Designing a minibinder against Cmr5

The target is Cmr5, a bacterial protein of the CRISPR type III-B module: MAEKAKHIEQERAEWALKTIRTLKETKDANKKELLSHIRKLPSHIQSSGLAQTLLFYDGKQKRLATELARHLDLLKGNQGNTADAVKELVKSAENVRRKTRDALSAAQWLKRFAEVELEAGDQKQQGAD

The starting binder has 63 residues: HDEEDEDEEDEEERREERRRLSRQLTQLLKAILKLMIKTKDEKKRKFYAELFAKVAKLLGEVQ

This is the structural model for those sequences.
Amino acid sequence: MAEKAKHIEQERAEWALKTIRTLKETKDANKKELLSHIRKLPSHIQSSGLAQTLLFYDGKQKRLATELARHLDLLKGNQGNTADAVKELVKSAENVRRKTRDALSAAQWLKRFAEVELEAGDQKQQGAD
Amino acid sequence: HDEEDEDEEDEEERREERRRLSRQLTQLLKAILKLMIKTKDEKKRKFYAELFAKVAKLLGEVQ
């Protein structure tokens, strides 16, 4: 049980780091704006729920929203939008509860890595971690 | 002899989770309505209407 939970968290962390680095390298993203939105992501999920969070972030950070939705198995393939993810999410109350719990854990990892990878805008140094 | 206490705590937790989910689904319905009003695309509006109906059905099941 503890070993299985440890592997799941490792997979979340690996996914989150890869995702932050992918978002960091897109030319469309303002790094300070991205960091600000990611910092708010866990609390937004807690207060508004995952479904409303995905719809809100679709207008603010669309790639972040779709990457999170894909991680949660709410999108099939590399195409689809956040509204499709919300439709899949709300198929049952249990799915909402389970996916929201998973999303909170993933969002905490995203925030952790975003603070390391994106906050170094004024100070560029190797191994700023 | 403590089984009744555990059942009561579990039931109260379930009621609180249900109330929280109900509030969030109600807020989600309002958010979907805003999206339907804002979008000019008839296909997107139809999609949001279908999503609204699905969320409303889930809300009824939770309540």

The site is mostly helical. The binder's first helix lies against target Ser48, Ala51, Gln52, Leu55 and Ala93, and its second runs along the target from Ala83 to Ala93. All structures and binding effects here are computed, and none has been tested experimentally. Substitutions are always in the binder, and the residues they touch belong to the target.

Round 1 changes glutamate 3 to leucine, glutamine 27 to asparagine and leucine 51 to alanine. Binder Leu51 rests on Val86 and Lys87, while Gln27 grazes Ser47, Ser48 and Gln52. The variant is predicted to perform far worse than the start. No reliable complex emerges, so contacts cannot explain why.

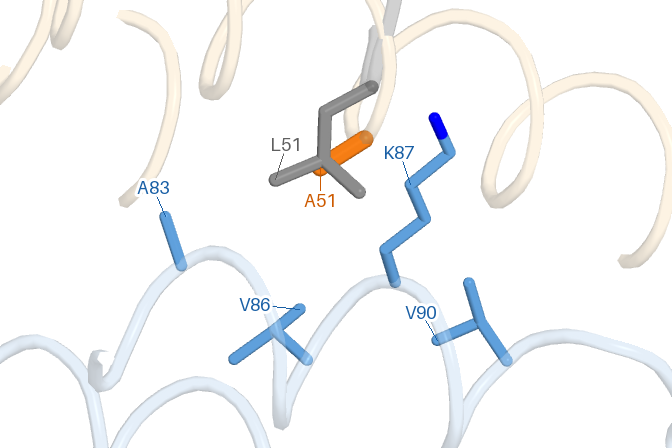
Leucine 51 to alanine, old side chain gray and new orange, with target Ala83, Val86, Lys87 and Val90 in blue. The close-ups each come from a single predicted structure, whose polar contacts are dashed; the description keeps to bonds found in a majority of the models.

Round 2 changes isoleucine 32 to leucine, leucine 51 to tryptophan and valine 55 to isoleucine, beside Leu55, Val86 and Val90 respectively. Should these be made, recognition is expected to deteriorate sharply. The binder's placement becomes uncertain, perhaps because tryptophan crowds the interface.

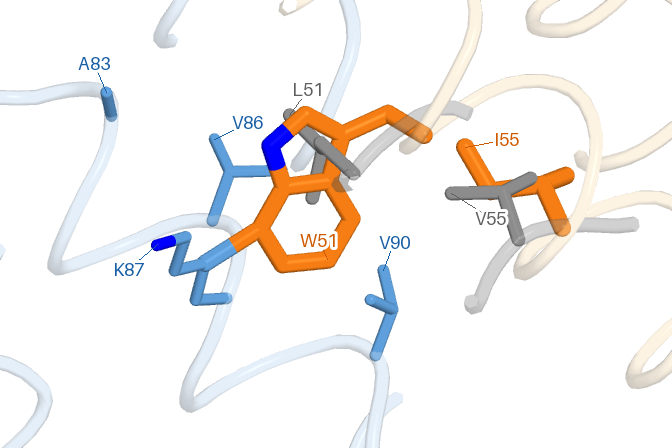
Leucine 51 to tryptophan and valine 55 to isoleucine, near target Val86 and Val90.

Round 3 changes leucine 28 to aspartate, phenylalanine 47 to tyrosine and lysine 54 to leucine. The originals cover target Ala51, Ala83, Asp84, Lys87 and Val90. Were the binder to take these on, the predicted result would be a large loss of binding. Binder Asp28 hydrogen-bonds to Gln52 and Tyr47 to Asp84, while Glu50 pairs with Lys87. These gains may not repay the cost of putting a charge where leucine packed.

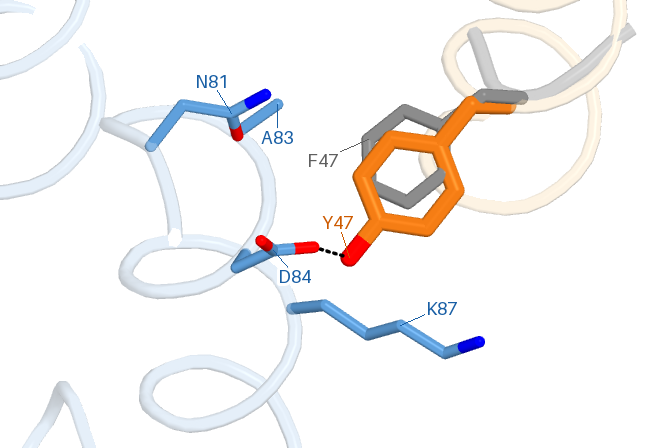
Phenylalanine 47 to tyrosine, near target Ala83 and Asp84.

Round 4 changes leucine 21 to alanine, glutamate 50 to arginine and leucine 58 to tryptophan. Both leucines touch Ala93, and the glutamate brushes Lys87. When you put these in, predicted affinity falls steeply. No dependable arrangement is found, possibly because packing around Ala93 is disrupted.

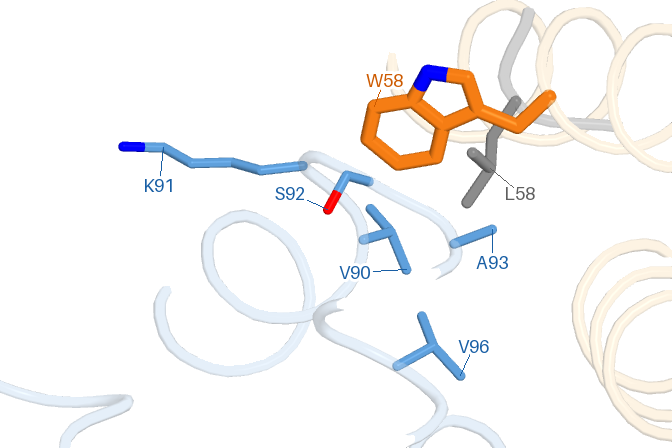
Leucine 58 to tryptophan, near target Val90 and Ala93.

Round 5 changes phenylalanine 47 to tyrosine, leucine 51 to aspartate and leucine 58 to phenylalanine, all packed along the stretch from Ala83 to Ala93. Here is the call: modelled binding is far down. The pose is unresolved, and a charge against nonpolar Val86 is one suspect.

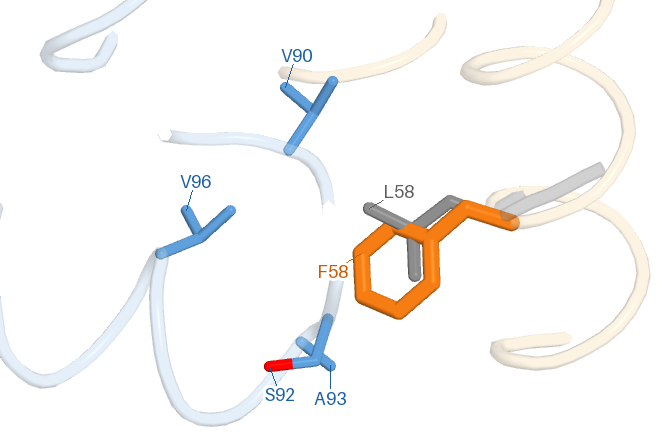
Leucine 58 to phenylalanine, overlaid on the earlier pose near target Val90 and Ala93.

Round 6 changes phenylalanine 47 to aspartate, lysine 54 to alanine and glycine 60 to lysine. The phenylalanine covers Ala83, Asp84 and Lys87, the old lysine lies against Lys87 and Val90, and the glycine has no steady partner. The modelled interface is plausibly more stable, and this becomes the best design so far. Binder Asp47 hydrogen-bonds to Asn81, Glu50 forms a salt bridge with Lys87, and Leu51 also reaches Leu55 and Ala83. Smaller side chains may let the helix settle, though no substitution earns the credit alone.

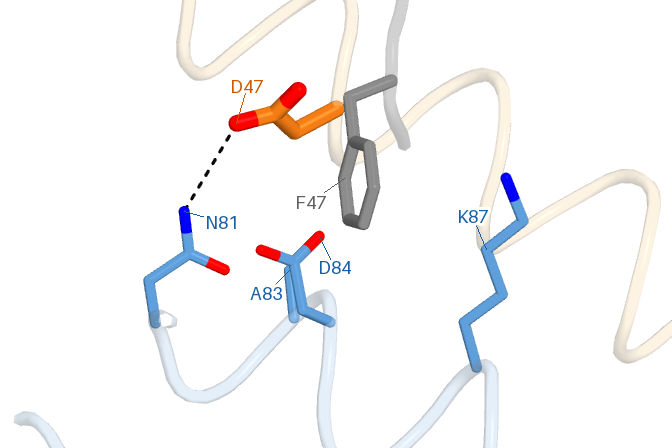
Phenylalanine 47 to aspartate, near target Asn81 and Asp84.

Round 7 changes glutamate 17 to asparagine, arginine 20 to glutamine and leucine 51 to tryptophan. The glutamate grazes Arg97, and the leucine sits among Leu55, Ala83, Val86 and Lys87. The variant is predicted to perform far worse than the best design so far. It finds no convincing pose, again suggesting too little room for tryptophan.

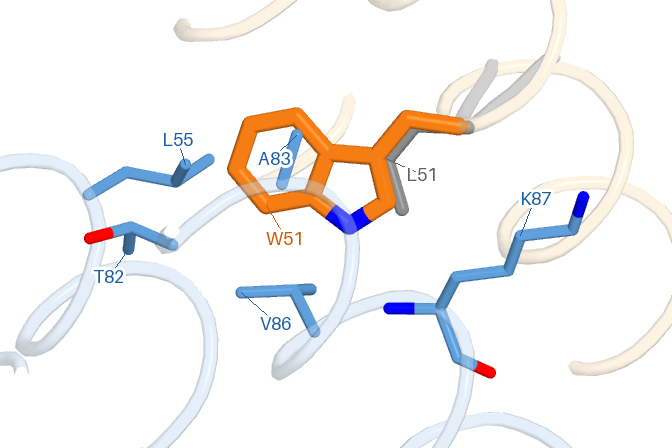
Leucine 51 to tryptophan, overlaid on the earlier pose near target Leu55 and Val86.

Round 8 changes glutamine 27 to asparagine, isoleucine 32 to leucine and glutamate 50 to asparagine. The first two skim Gln52 and Leu55, and the glutamate pairs with Lys87. Should these be made, predicted recognition will deteriorate badly. Placement is unreliable, and losing the salt bridge may contribute.

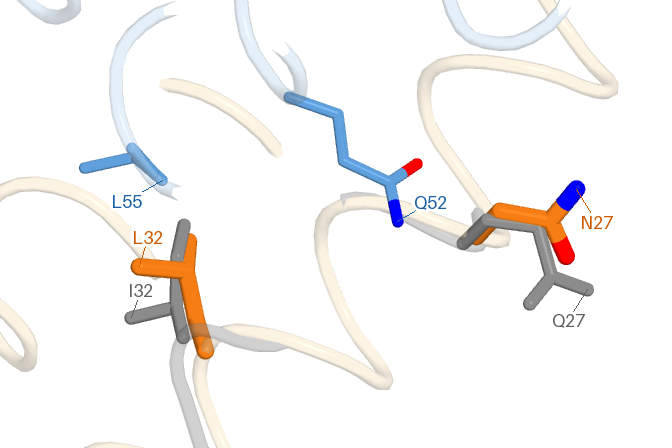
Isoleucine 32 to leucine and glutamine 27 to asparagine, near target Gln52 and Leu55.

Round 9 changes glutamine 27 to proline, lysine 38 to glutamate and leucine 51 to alanine. Only the leucine, in its cluster around Val86, makes substantial contact. Were the binder to adopt these, little change in binding would be expected, and they are not kept. Binder Ala51 retains only Ala83, but Ile32 now leans on Leu55 and Ala54 on Lys87, which may compensate.

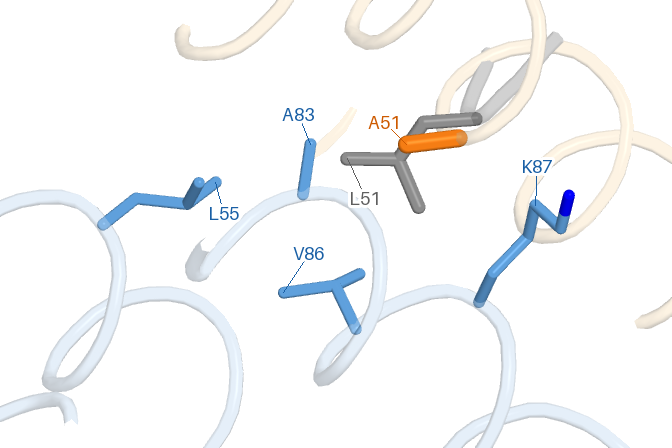
Leucine 51 to alanine, near target Leu55, Ala83, Val86 and Lys87.

Round 10 changes glutamate 50 to aspartate, leucine 51 to isoleucine and leucine 58 to valine, whose partners include Lys87, Val86 and Val90 respectively. When you put these in, computed affinity roughly holds, and the best design so far stays. Binder Asp50 keeps the salt bridge and Gln24 hydrogen-bonds to the target backbone, while Val58 loses Val90 and Leu21 loses Ala93. Gains and losses seem to balance.

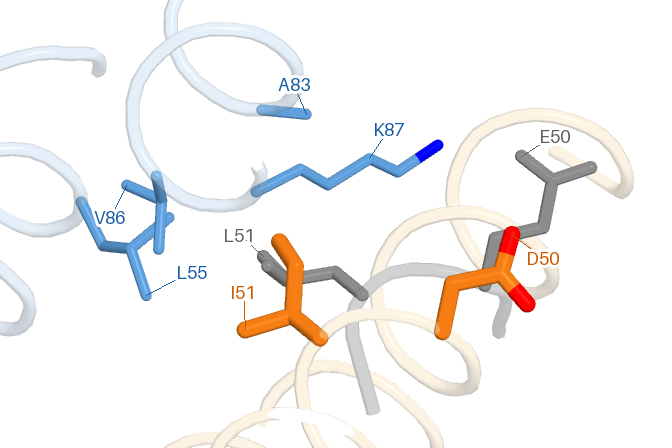
Leucine 51 to isoleucine and glutamate 50 to aspartate, near target Val86 and Lys87.

Round 11 changes aspartate 5 to glycine, glutamate 6 to methionine and glutamate 17 to arginine. Only Glu17 meets the target, lightly, at Arg97. The prediction here is that binding is sharply down. No trustworthy complex forms, possibly because the arginines repel.

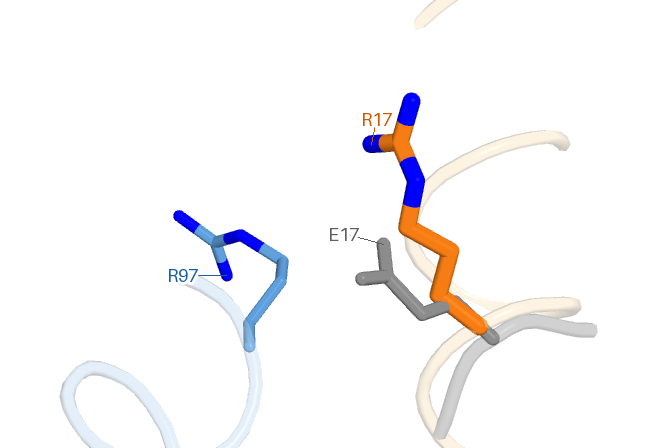
Glutamate 17 to arginine, near target Arg97.

Round 12 changes arginine 14 to glutamate, alanine 31 to threonine and leucine 51 to alanine. The arginine has no steady partner, the old alanine grazes Gln52, and the leucine occupies its cluster around Val86. The computed interface is plausibly more stable, making this the best design so far. Binder Thr31 lies against Gln52 and hydrogen-bonds to it, Ala51 touches Ala83, and Ala54 meets Lys87. Since the round 9 variant also had alanine at 51 without gaining, threonine is a likelier cause, although the charge reversal at 14 could help.

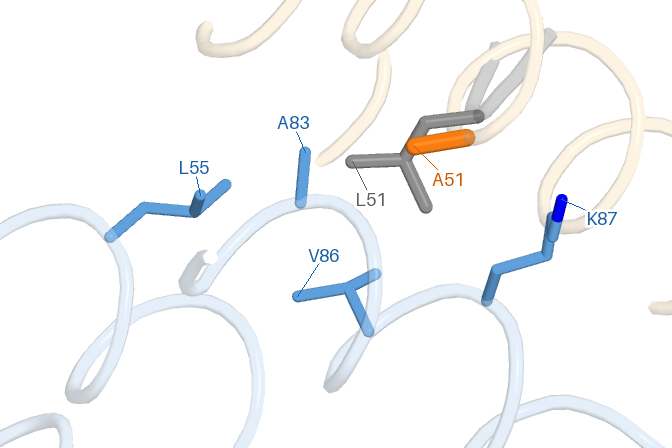
Leucine 51 to alanine, near target Leu55, Ala83, Val86 and Lys87.

Round 13 changes glutamate 17 to arginine, glutamate 50 to serine and leucine 58 to arginine. The glutamates now form salt bridges with Arg97 and Lys87, and the leucine covers Val90, Ser92 and Ala93. The variant is predicted to perform far worse than the best design so far. Its pose is uncertain, probably because charge pairing and nonpolar packing go together.

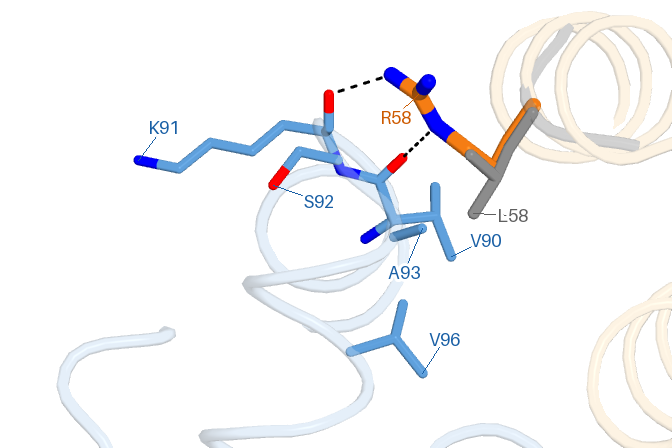
Leucine 58 to arginine, near target Val90 and Ala93.

Round 14 changes leucine 28 to methionine, lysine 44 to glutamate and tyrosine 48 to histidine. The leucine touches target Ala51 and Gln52, the lysine sits near Lys62, and the tyrosine rests on Ala83. Should these be made, recognition is expected to deteriorate greatly. Binder Met28 also reaches Leu55 and Val86, Glu44 has no steady partner, and His48 only skims Ala83. Crowding by methionine or lost tyrosine packing could be responsible.

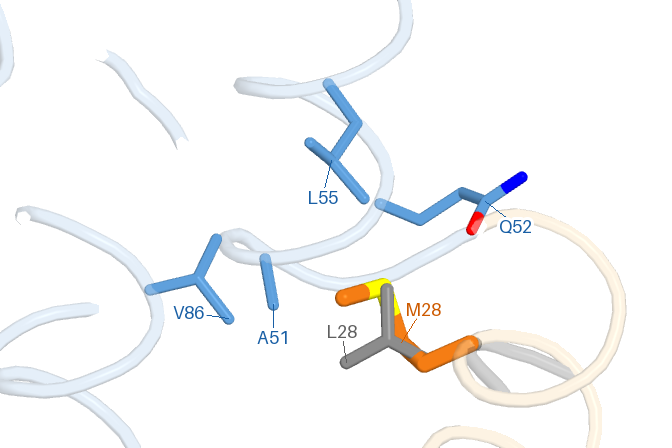
Leucine 28 to methionine, near target Ala51, Gln52, Leu55 and Val86.

Round 15 changes glutamate 17 to lysine, leucine 28 to methionine and leucine 58 to tyrosine, whose partners include target Arg97, Ala51 and Val90 respectively. Were the binder to take these on, a large loss of binding would be expected. No clear pose results, consistent with repulsion from Arg97 or excess bulk.

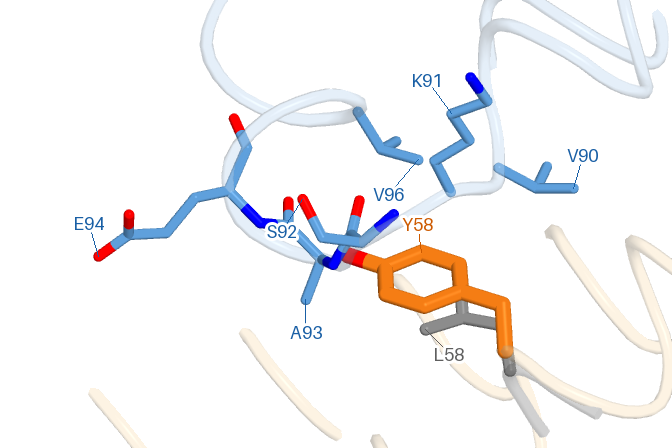
Leucine 58 to tyrosine, overlaid on the earlier pose near target Val90 and Ala93.

Round 16 changes threonine 31 to asparagine, aspartate 47 to arginine and alanine 54 to tryptophan. The originals contact Gln52, Asn81 and Lys87, with the aspartate also near like-charged Asp84. When you put these in, predicted affinity falls. Binder Arg47 gains a salt bridge with Asp84 and Trp54 reaches Lys91, while Asn31 keeps its hydrogen bond but no longer packs against Gln52. Close fit may matter more than added contacts.

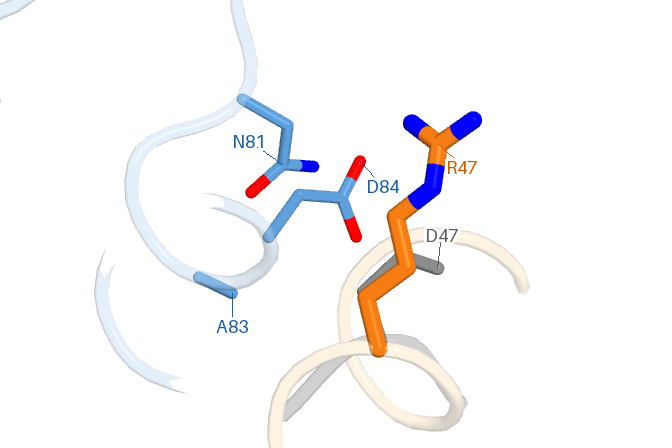
Aspartate 47 to arginine, near target Asn81 and Asp84.

Round 17 changes glutamine 24 to tyrosine, glutamine 27 to threonine and valine 62 to tryptophan. These lightly touch Ser47 through Gly49, Gln52 and Ala93 respectively. Here is the call: modelled binding is down. Binder Tyr24 loses steady contact while Trp62 settles on Ala93, small shifts that do not clearly explain the decline.

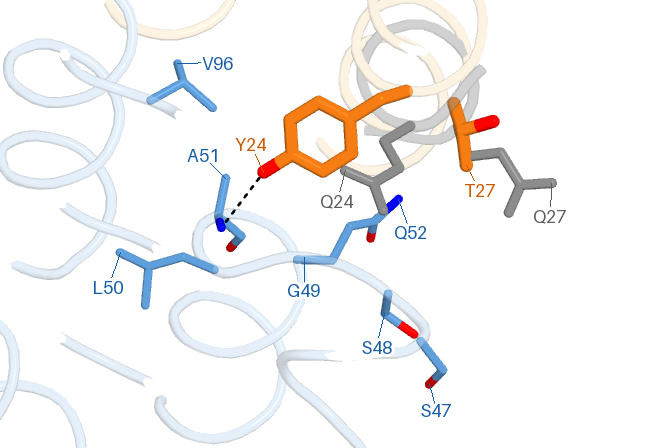
Glutamine 24 to tyrosine and glutamine 27 to threonine, near target Ser48 and Gln52.

Round 18 changes leucine 28 to alanine, lysine 34 to arginine and aspartate 47 to glycine. The leucine touches target Ala51 and Gln52, the lysine has no steady partner, and the aspartate hydrogen-bonds to Asn81. The modelled interface is plausibly about as stable as before, and the variant is not kept. Binder Ala28 retains the leucine's partners, and new contacts from Gln24 and Glu50 may offset losses at 31 and 47.

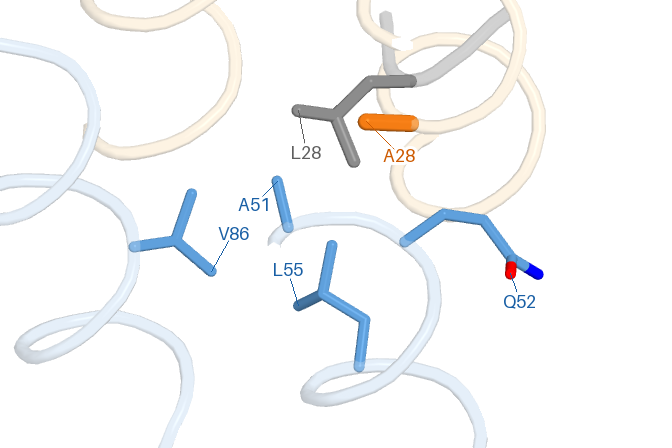
Leucine 28 to alanine, near target Ala51 and Gln52.

The best design overall comes from round 12 and carries Glu14, Thr31, Asp47, Ala51, Ala54 and Lys60. Its interface is confidently modelled, and it is predicted to bind far better than the start: HDEEDEDEEDEEEEREERRRLSRQLTQLLKTILKLMIKTKDEKKRKDYAEAFAAVAKLLKEVQ

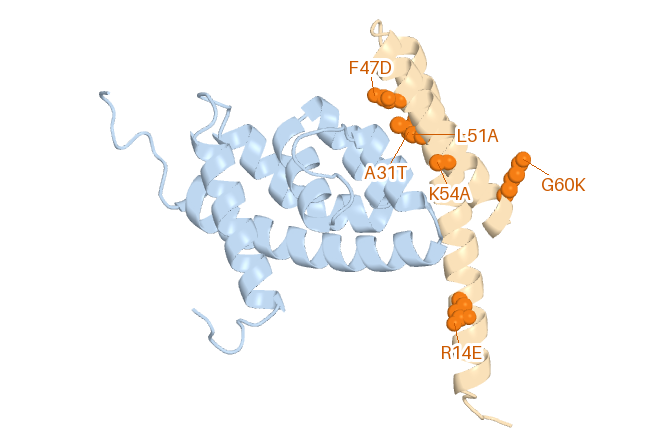
The final complex, target pale blue and binder pale orange, with side chains that differ from the start as orange spheres.

The predictions favor a binder with acidic residues at 17 and 50, facing target Arg97 and Lys87, and a threonine at 31 that both packs and hydrogen-bonds at Gln52. Nonpolar contact comes from binder Leu21, Leu28, Leu35, Tyr48, Val55 and Leu58, with a moderate aliphatic side chain apparently suiting 58. Small side chains are favored at 47 and 54, and 51 accommodates alanine, leucine or isoleucine.

They disfavor a positive charge at 17, losing the acid at 50, aspartate or methionine at 28, tryptophan or aspartate at 51, and aromatics or arginine at 58. Because the substitutions came in groups, each of these preferences remains an inference.